Interviewer: What surface does this nanobody cover?

Designer: A mostly helical patch on a nuclease, where acidic side chains lie beside aromatic ones, plus the adjoining loops. Every structure and outcome here is computed, not measured.

Interviewer: The target sequence is: MYEYQARLMNVVDGDTFDVTVDLGFRIHREIRLRLGGIDTHETHGVPKDSEEYQKGMEEKQFVETWFENVGPDEQEWPFVIRTEKTGKFGRYIAEVERKADGGILNDDLVTEFGDEIRYPE

The starting binder is: QVQLQESGGGLVQPGGSLRLSCAASGSISSKNRMGWYRQTPGNQRELVATIFSSGIKVYADSLKGRFTISRENAENTVYLQMNSLKPEDTAIYYCKYAYVTRRGSLEEYWGQGTQVTVSS

A model of the two together, with the target as the first chain:
């Protein structure tokens, strides 16, 4: 289990984000994360009038707002990521914590959207 | 159980405005979402807007800037302000209430629908 401070660069979809991580020693890295245990609906490569796209956009916008809720004093490293290893597709599998309130994105998504977005293990 | 009571639909001219409301009553979850979907004959119901009890708002891309969702948590009531209405907005608008049970199942409740007609 590795922990890194992080800030958001871009939300790709509800379970995939680009972040800058602080590795210490003034070394920063940009990586793409995949949320562990989560499989949101697709927003890429599906028709925009489809149920898949509509659900995916709802999930994505929820996550965008979640990342914005960083509190008044968080300026540089609002998040903590916890990861063990890369997935098979070269993405880091992670849990994302928000420092301002200790919220866990993986859990907050399940709370709001239910088992439909769980990734079976 | 949750009961939904919708109001505010009707006939309006292009460029006009309407405000829909939907009150939820019964066994209300503290963590829920309410929203509006719309449907035309022969088509699937499509998302218009959703608001979570936390205040997070989500809109269909095609409707950004014209429609605003809001809610009054104390009365479990959601509103949809529809401005600059176009004939293409003509549809039956359905209120939805949803929450996740302790077992992880998503429970959804739908209103009976209210007709919005945008015509000269």
């Amino acid at each position: 289990m590795y922990e890194y401070q992080a800030r958001l660069m871009n939300v790709v979809d509800g379970d995939t984000f680009d972040v800058t991580v602080d590795l210490g020693f003034r070394i920063h890295r940009e990586i793409r994360l995949r949320l562990g245990g989560i499989d949101t609906h697709e927003t890429h490569g599906v028709p925009k009038d489809s149920e898949e796209y509509q659900k995916g956009m709802e999930e994505k916008q929820f996550v965008e707002t979640w990342f914005e809720n960083v509190g008044p004093d968080e300026q540089e490293w609002p998040f903590v990521i916890r990861t063990e290893k890369t997935g098979k597709f070269g993405r880091y599998i992670a849990e994302v914590e928000r420092k301002a309130d200790g919220g866990i994105l993986n859990d907050d998504l399940v709370t709001e959207f239910g088992d439909e977005i769980r990734y079976p293990e | 159980q949750v009961q939904l009571q919708e109001s505010g639909g009707g006939l309006v001219q292009p460029g006009g405005s309407l405000r829909l409301s939907c009150a939820a009553s019964g066994s209300i979850s503290s963590k829920n979402r309410m929203g509006w979907y719309r449907q035309t004959p022969g088509n699937q119901r499509e998302l218009v807007a959703t608001i979570f009890s936390s205040g997070i708002k989500v809109y269909a891309d095609s409707l950004k800037g014209r429609f605003t969702i809001s809610r009054e948590n104390a009365e479990n009531t959601v509103y949809l302000q529809m401005n600059s209405l176009k004939p293409e907005d003509t549809a039956i608008y359905y209120c939805k209430y949803a929450y996740v049970t302790r077992r992880g199942s998503l429970e959804e409740y739908w209103g009976q629908g209210t007709q919005v007609t945008v015509s000269s």

Numbering runs sequentially along each chain, not by an antibody scheme. What does V100E do, in the binder's CDR3 loop?

Designer: V100 rests against target F113 and G114. With glutamate the modelled interface deteriorates, and no reliable pose emerges. A negative charge probably sits badly beside an aromatic ring with acidic neighbours.

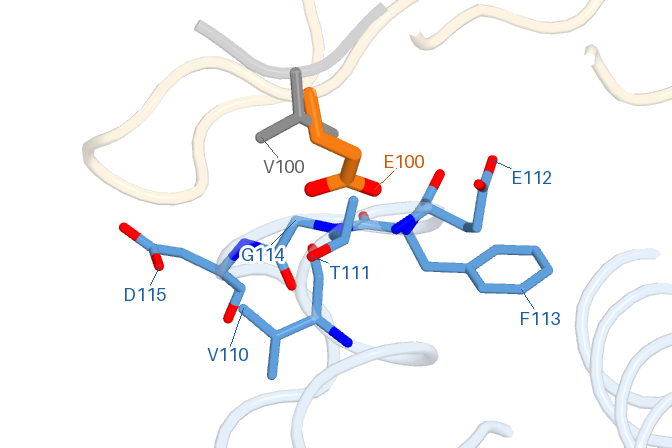
V100E near target F113 and G114, with the old side chain gray, the new one orange and target residues blue. The close-ups each come from a single predicted structure, whose polar contacts are dashed; some don't hold up in repeat predictions, and the text doesn't count them.

Interviewer: And F52R, in CDR2?

Designer: F52 lies against target F62, E112 and F113. This design is a poorer predicted binder and cannot be placed with confidence. Arginine presumably cannot replace the packing between aromatic rings.

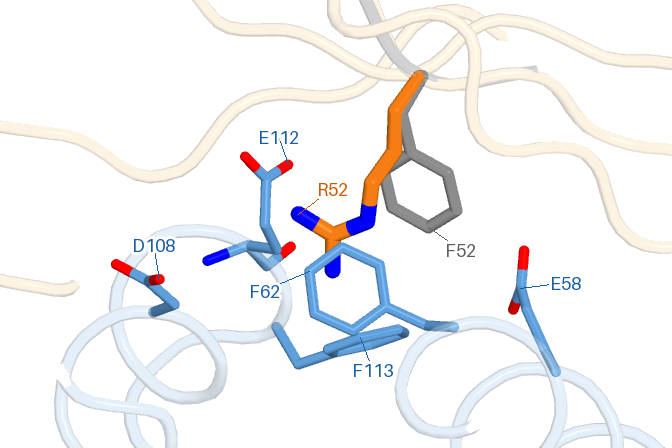
F52R with target F62, E112 and F113.

Interviewer: What about R33K, in CDR1?

Designer: R33 hydrogen-bonds to the backbone of target E112 and leans on F113. Lysine is inferior by the score, with no settled pose. The charge is unchanged, so arginine's reach or flat tip may be what matters.

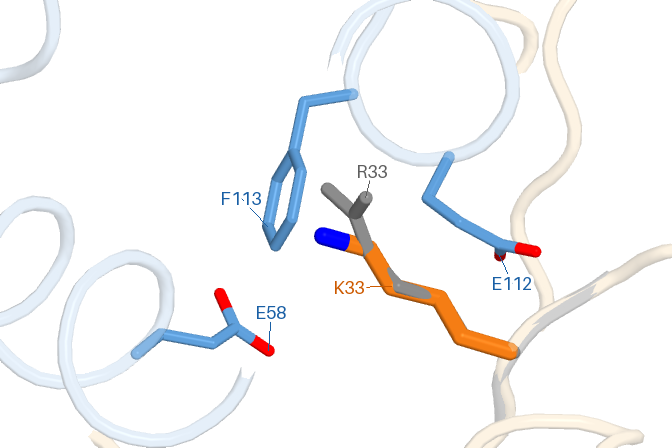
R33K with target E58, E112 and F113.

Interviewer: Still from the starting sequence, how do S53A and V58I fare together?

Designer: Both are in CDR2, where S53 has no steady contact and V58 touches target E58 and Q61. The modelled interface improves, and this becomes the working design. I58 keeps the same partners, and the backbones of binder A53 and S54 gain hydrogen bonds to target E112, while binder L47 loses its backbone bond to target Q54. The loop may sit better, though neither swap can be credited alone.

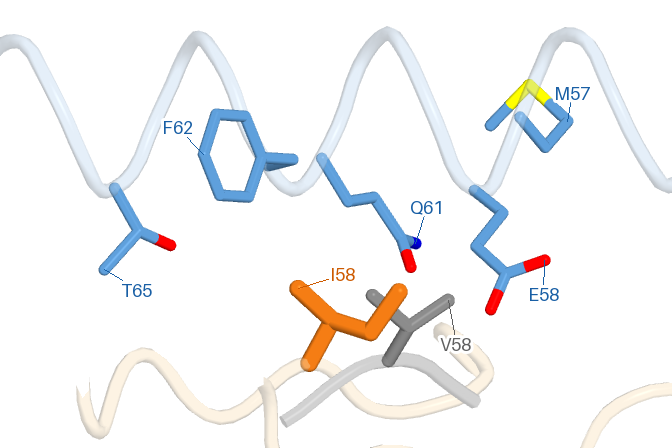
V58I with target E58, Q61 and F62.

Interviewer: From there, F52D?

Designer: F52 still meets target F62, E112 and F113. Aspartate makes a far poorer predicted binder, without a dependable pose. Losing the ring and bringing an acid near target E112 probably both hurt.

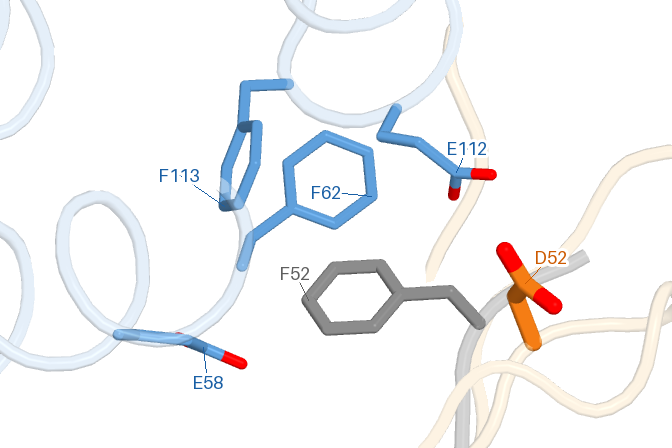
F52D with target F62, E112 and F113.

Interviewer: What of S54K with V100T?

Designer: The S54 backbone bonds to target E112, and V100 covers target F113 and G114. The modelled interface deteriorates sharply, leaving the placement uncertain. Threonine's hydroxyl may disturb a nonpolar contact, but either swap could be responsible.

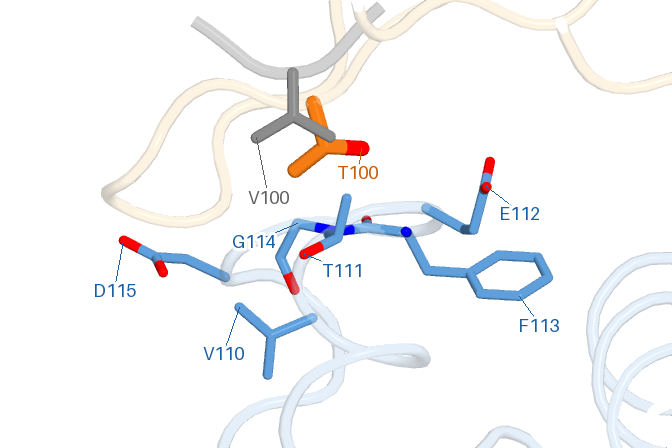
V100T with target F113 and G114.

Interviewer: And L106Y, in CDR3?

Designer: L106 only grazes target E112 and F113. By the score, tyrosine is far inferior, and it yields no trustworthy pose. Room may be limited, although such light contacts do not explain so large a loss.

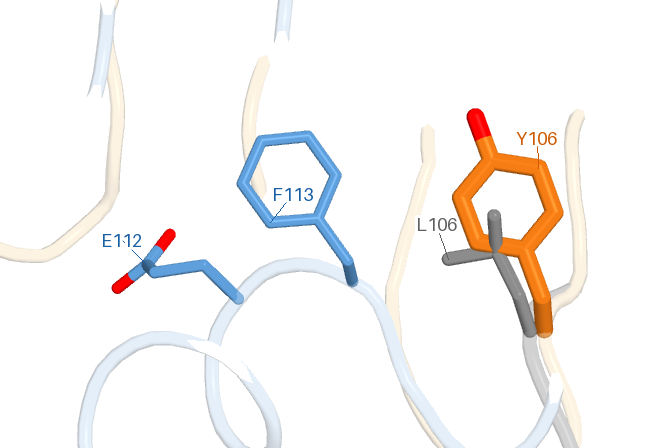
L106Y with target E112 and F113.

Interviewer: How does I56P fare?

Designer: This CDR2 isoleucine nestles against target F62, T65 and W66. Proline gives a much poorer predicted binder with no clear placement. It likely removes hydrophobic packing while constraining the backbone.

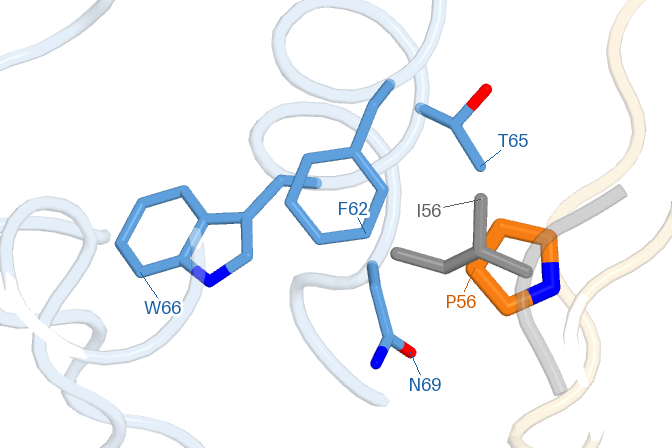
I56P with target F62, T65 and W66.

Interviewer: Suppose Y59M and G104S come together?

Designer: Both old residues hydrogen-bond through their backbones, Y59 in CDR2 to target Q61, and G104 in CDR3 to the backbone of target D115. The design is far inferior by the score, its pose unresolved. The CDR3 bond may need a conformation that favors glycine, but the swaps cannot be separated.

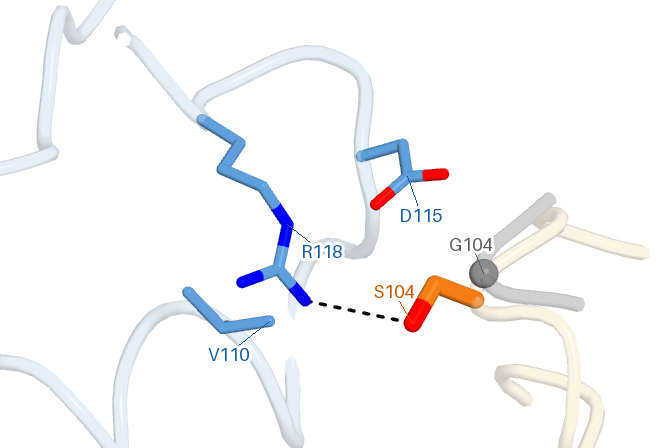
G104S with target V110, D115 and R118.

Interviewer: What happens with K57M?

Designer: K57, in CDR2, just brushes target T65. The modelled interface improves greatly, so the swap joins the working design. Methionine touches T65 just as lightly, while the binder's framework residue L47 now rests on target E58. The local contacts do not explain the gain; shedding the charge might help indirectly.

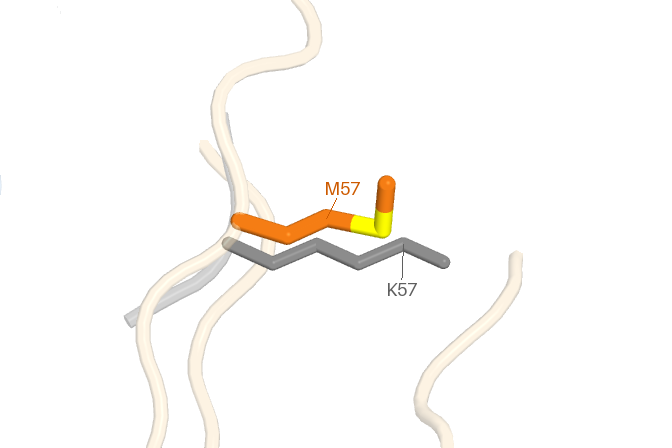
K57M on the binder, with no target residue close enough to draw.

Interviewer: And S54I?

Designer: S54 now hydrogen-bonds to target E112 through both backbone and side chain. Isoleucine makes a better predicted binder and is carried forward. It keeps the backbone bond and adds packing against target F62 and D108, which probably outweighs the lost hydroxyl bond.

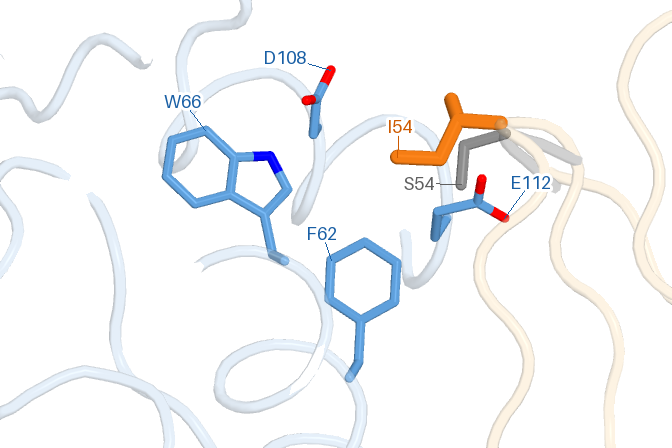
S54I with target F62, D108 and E112.

Interviewer: How about S30R with M57I?

Designer: S30, in CDR1, has no lasting contact, and binder M57 skims target T65. The design is about level by the score, so the working design stands. R30 finds no steady partner and I57 remains marginal, which may be why little changes.

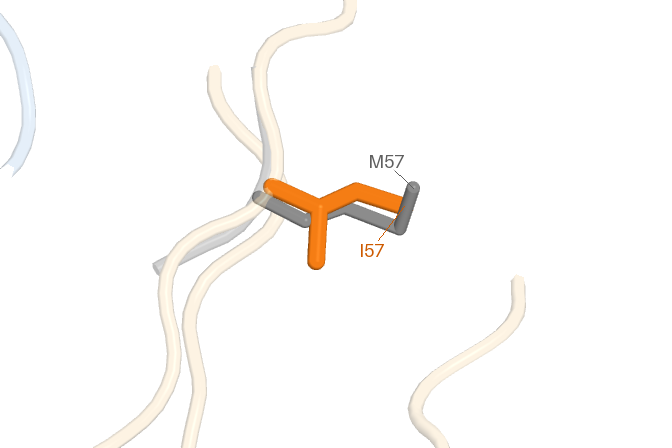
M57I on the binder, with no target residue near enough to show.

Interviewer: What about Y59V with L106R?

Designer: Y59 makes its backbone bond to target Q61, and L106 lightly touches target E112, F113 and E116. The modelled interface deteriorates severely. R106 does form salt bridges with target E58, E59 and E116, and it lies against F113 and E116. Binder R33 also gains a salt bridge to target E58 and a bond to the E112 backbone.

However, V59 has no steady contact, binder Y37 loses its hydrogen bond to target E58, and binder F52 leaves target F113. Binder Q44 trades its bond to the backbone of target D49 for packing. The new charge pairs seem not to repay these losses, though neither swap is isolated.

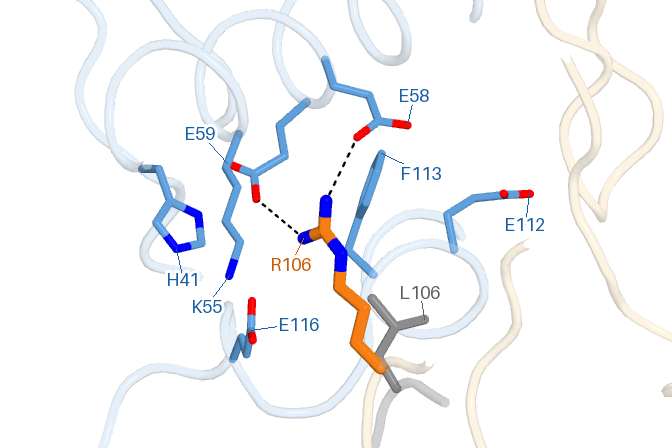
L106R with target E58, E59, F113 and E116.

Interviewer: And I54P?

Designer: I54 touches target F62 and D108, with its backbone bonded to E112. The result is a far poorer predicted binder, lacking a reliable pose. Proline has no amide hydrogen to donate, so it probably breaks the bond that serine and isoleucine both make.

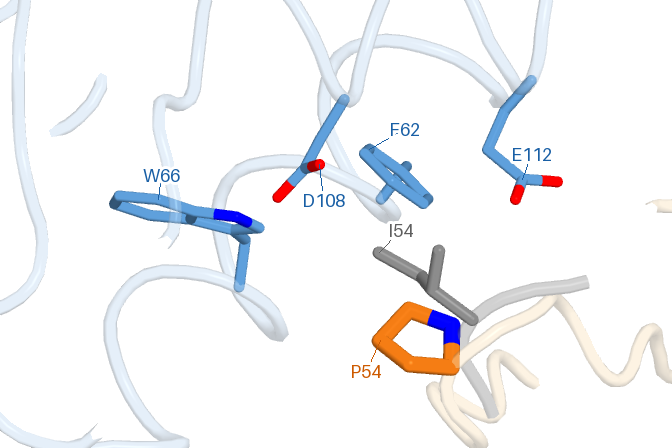
I54P with target F62, D108 and E112.

Interviewer: What do F52L and V100T do together?

Designer: Both old residues press on target F113, with F52 also reaching F62 and E112, and V100 reaching G114. The pair is far inferior by the score, and no convincing pose appears. Weaker packing around target F113 is plausible, but each swap's share is unknown.

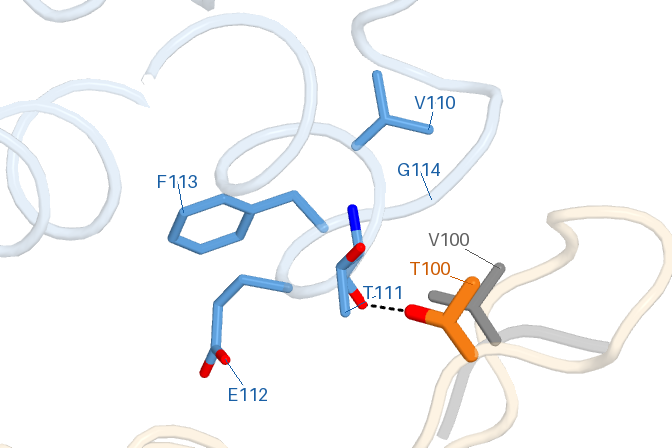
V100T with target E112, F113 and G114.

Interviewer: And M57I alone?

Designer: Binder M57 has only its glancing contact with target T65. The modelled interface is about as good as before, and the working design keeps methionine. I57 makes the same faint contact, while binder D61 loses a hydrogen bond to target Q61. Either nonpolar side chain apparently serves here.

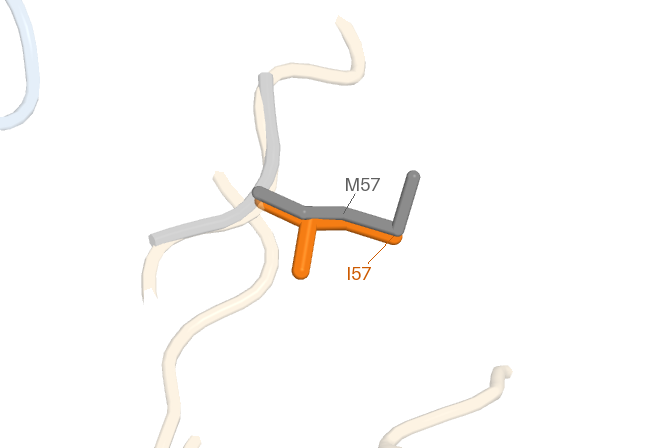
M57I on the binder, with no target residue in drawing range.

Interviewer: Which design is best overall?

Designer: The one carrying S53A, S54I, K57M and V58I. It is a far better predicted binder than the start, with a moderately confident interface.

Its sequence is: QVQLQESGGGLVQPGGSLRLSCAASGSISSKNRMGWYRQTPGNQRELVATIFAIGIMIYADSLKGRFTISRENAENTVYLQMNSLKPEDTAIYYCKYAYVTRRGSLEEYWGQGTQVTVSS

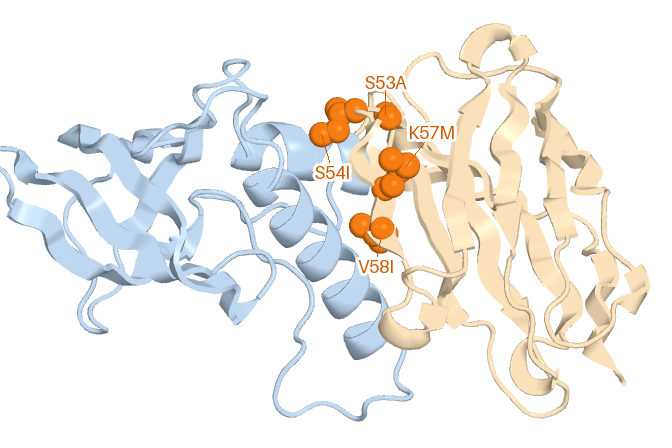
The final complex, with the target pale blue, the binder pale orange and side chains that differ from the start as orange spheres.

Interviewer: So what does this target want from a binder?

Designer: The predictions favor a hydrophobic CDR2 over the target's aromatic patch of F62, W66 and F113. That means phenylalanine at binder position 52 and isoleucines at 54 and 56, with I58 alongside against target E58 and Q61. Binder position 57 does better with methionine or isoleucine than with lysine. Arginine at 33 and valine at 100 complete the binder's cover of target F113.

They also favor keeping the binder's backbone hydrogen bonds, from A53 and I54 to target E112, from Y59 to target Q61 and from G104 to target D115. Framework residues Y37, Q44, L47 and D61 add further contacts.

They disfavor charge at binder position 52, glutamate at 100, lysine at 33, proline at 54 or 56 and tyrosine at 106. Acidic as this surface is, none of the designs that introduce a positive side chain is a better predicted binder.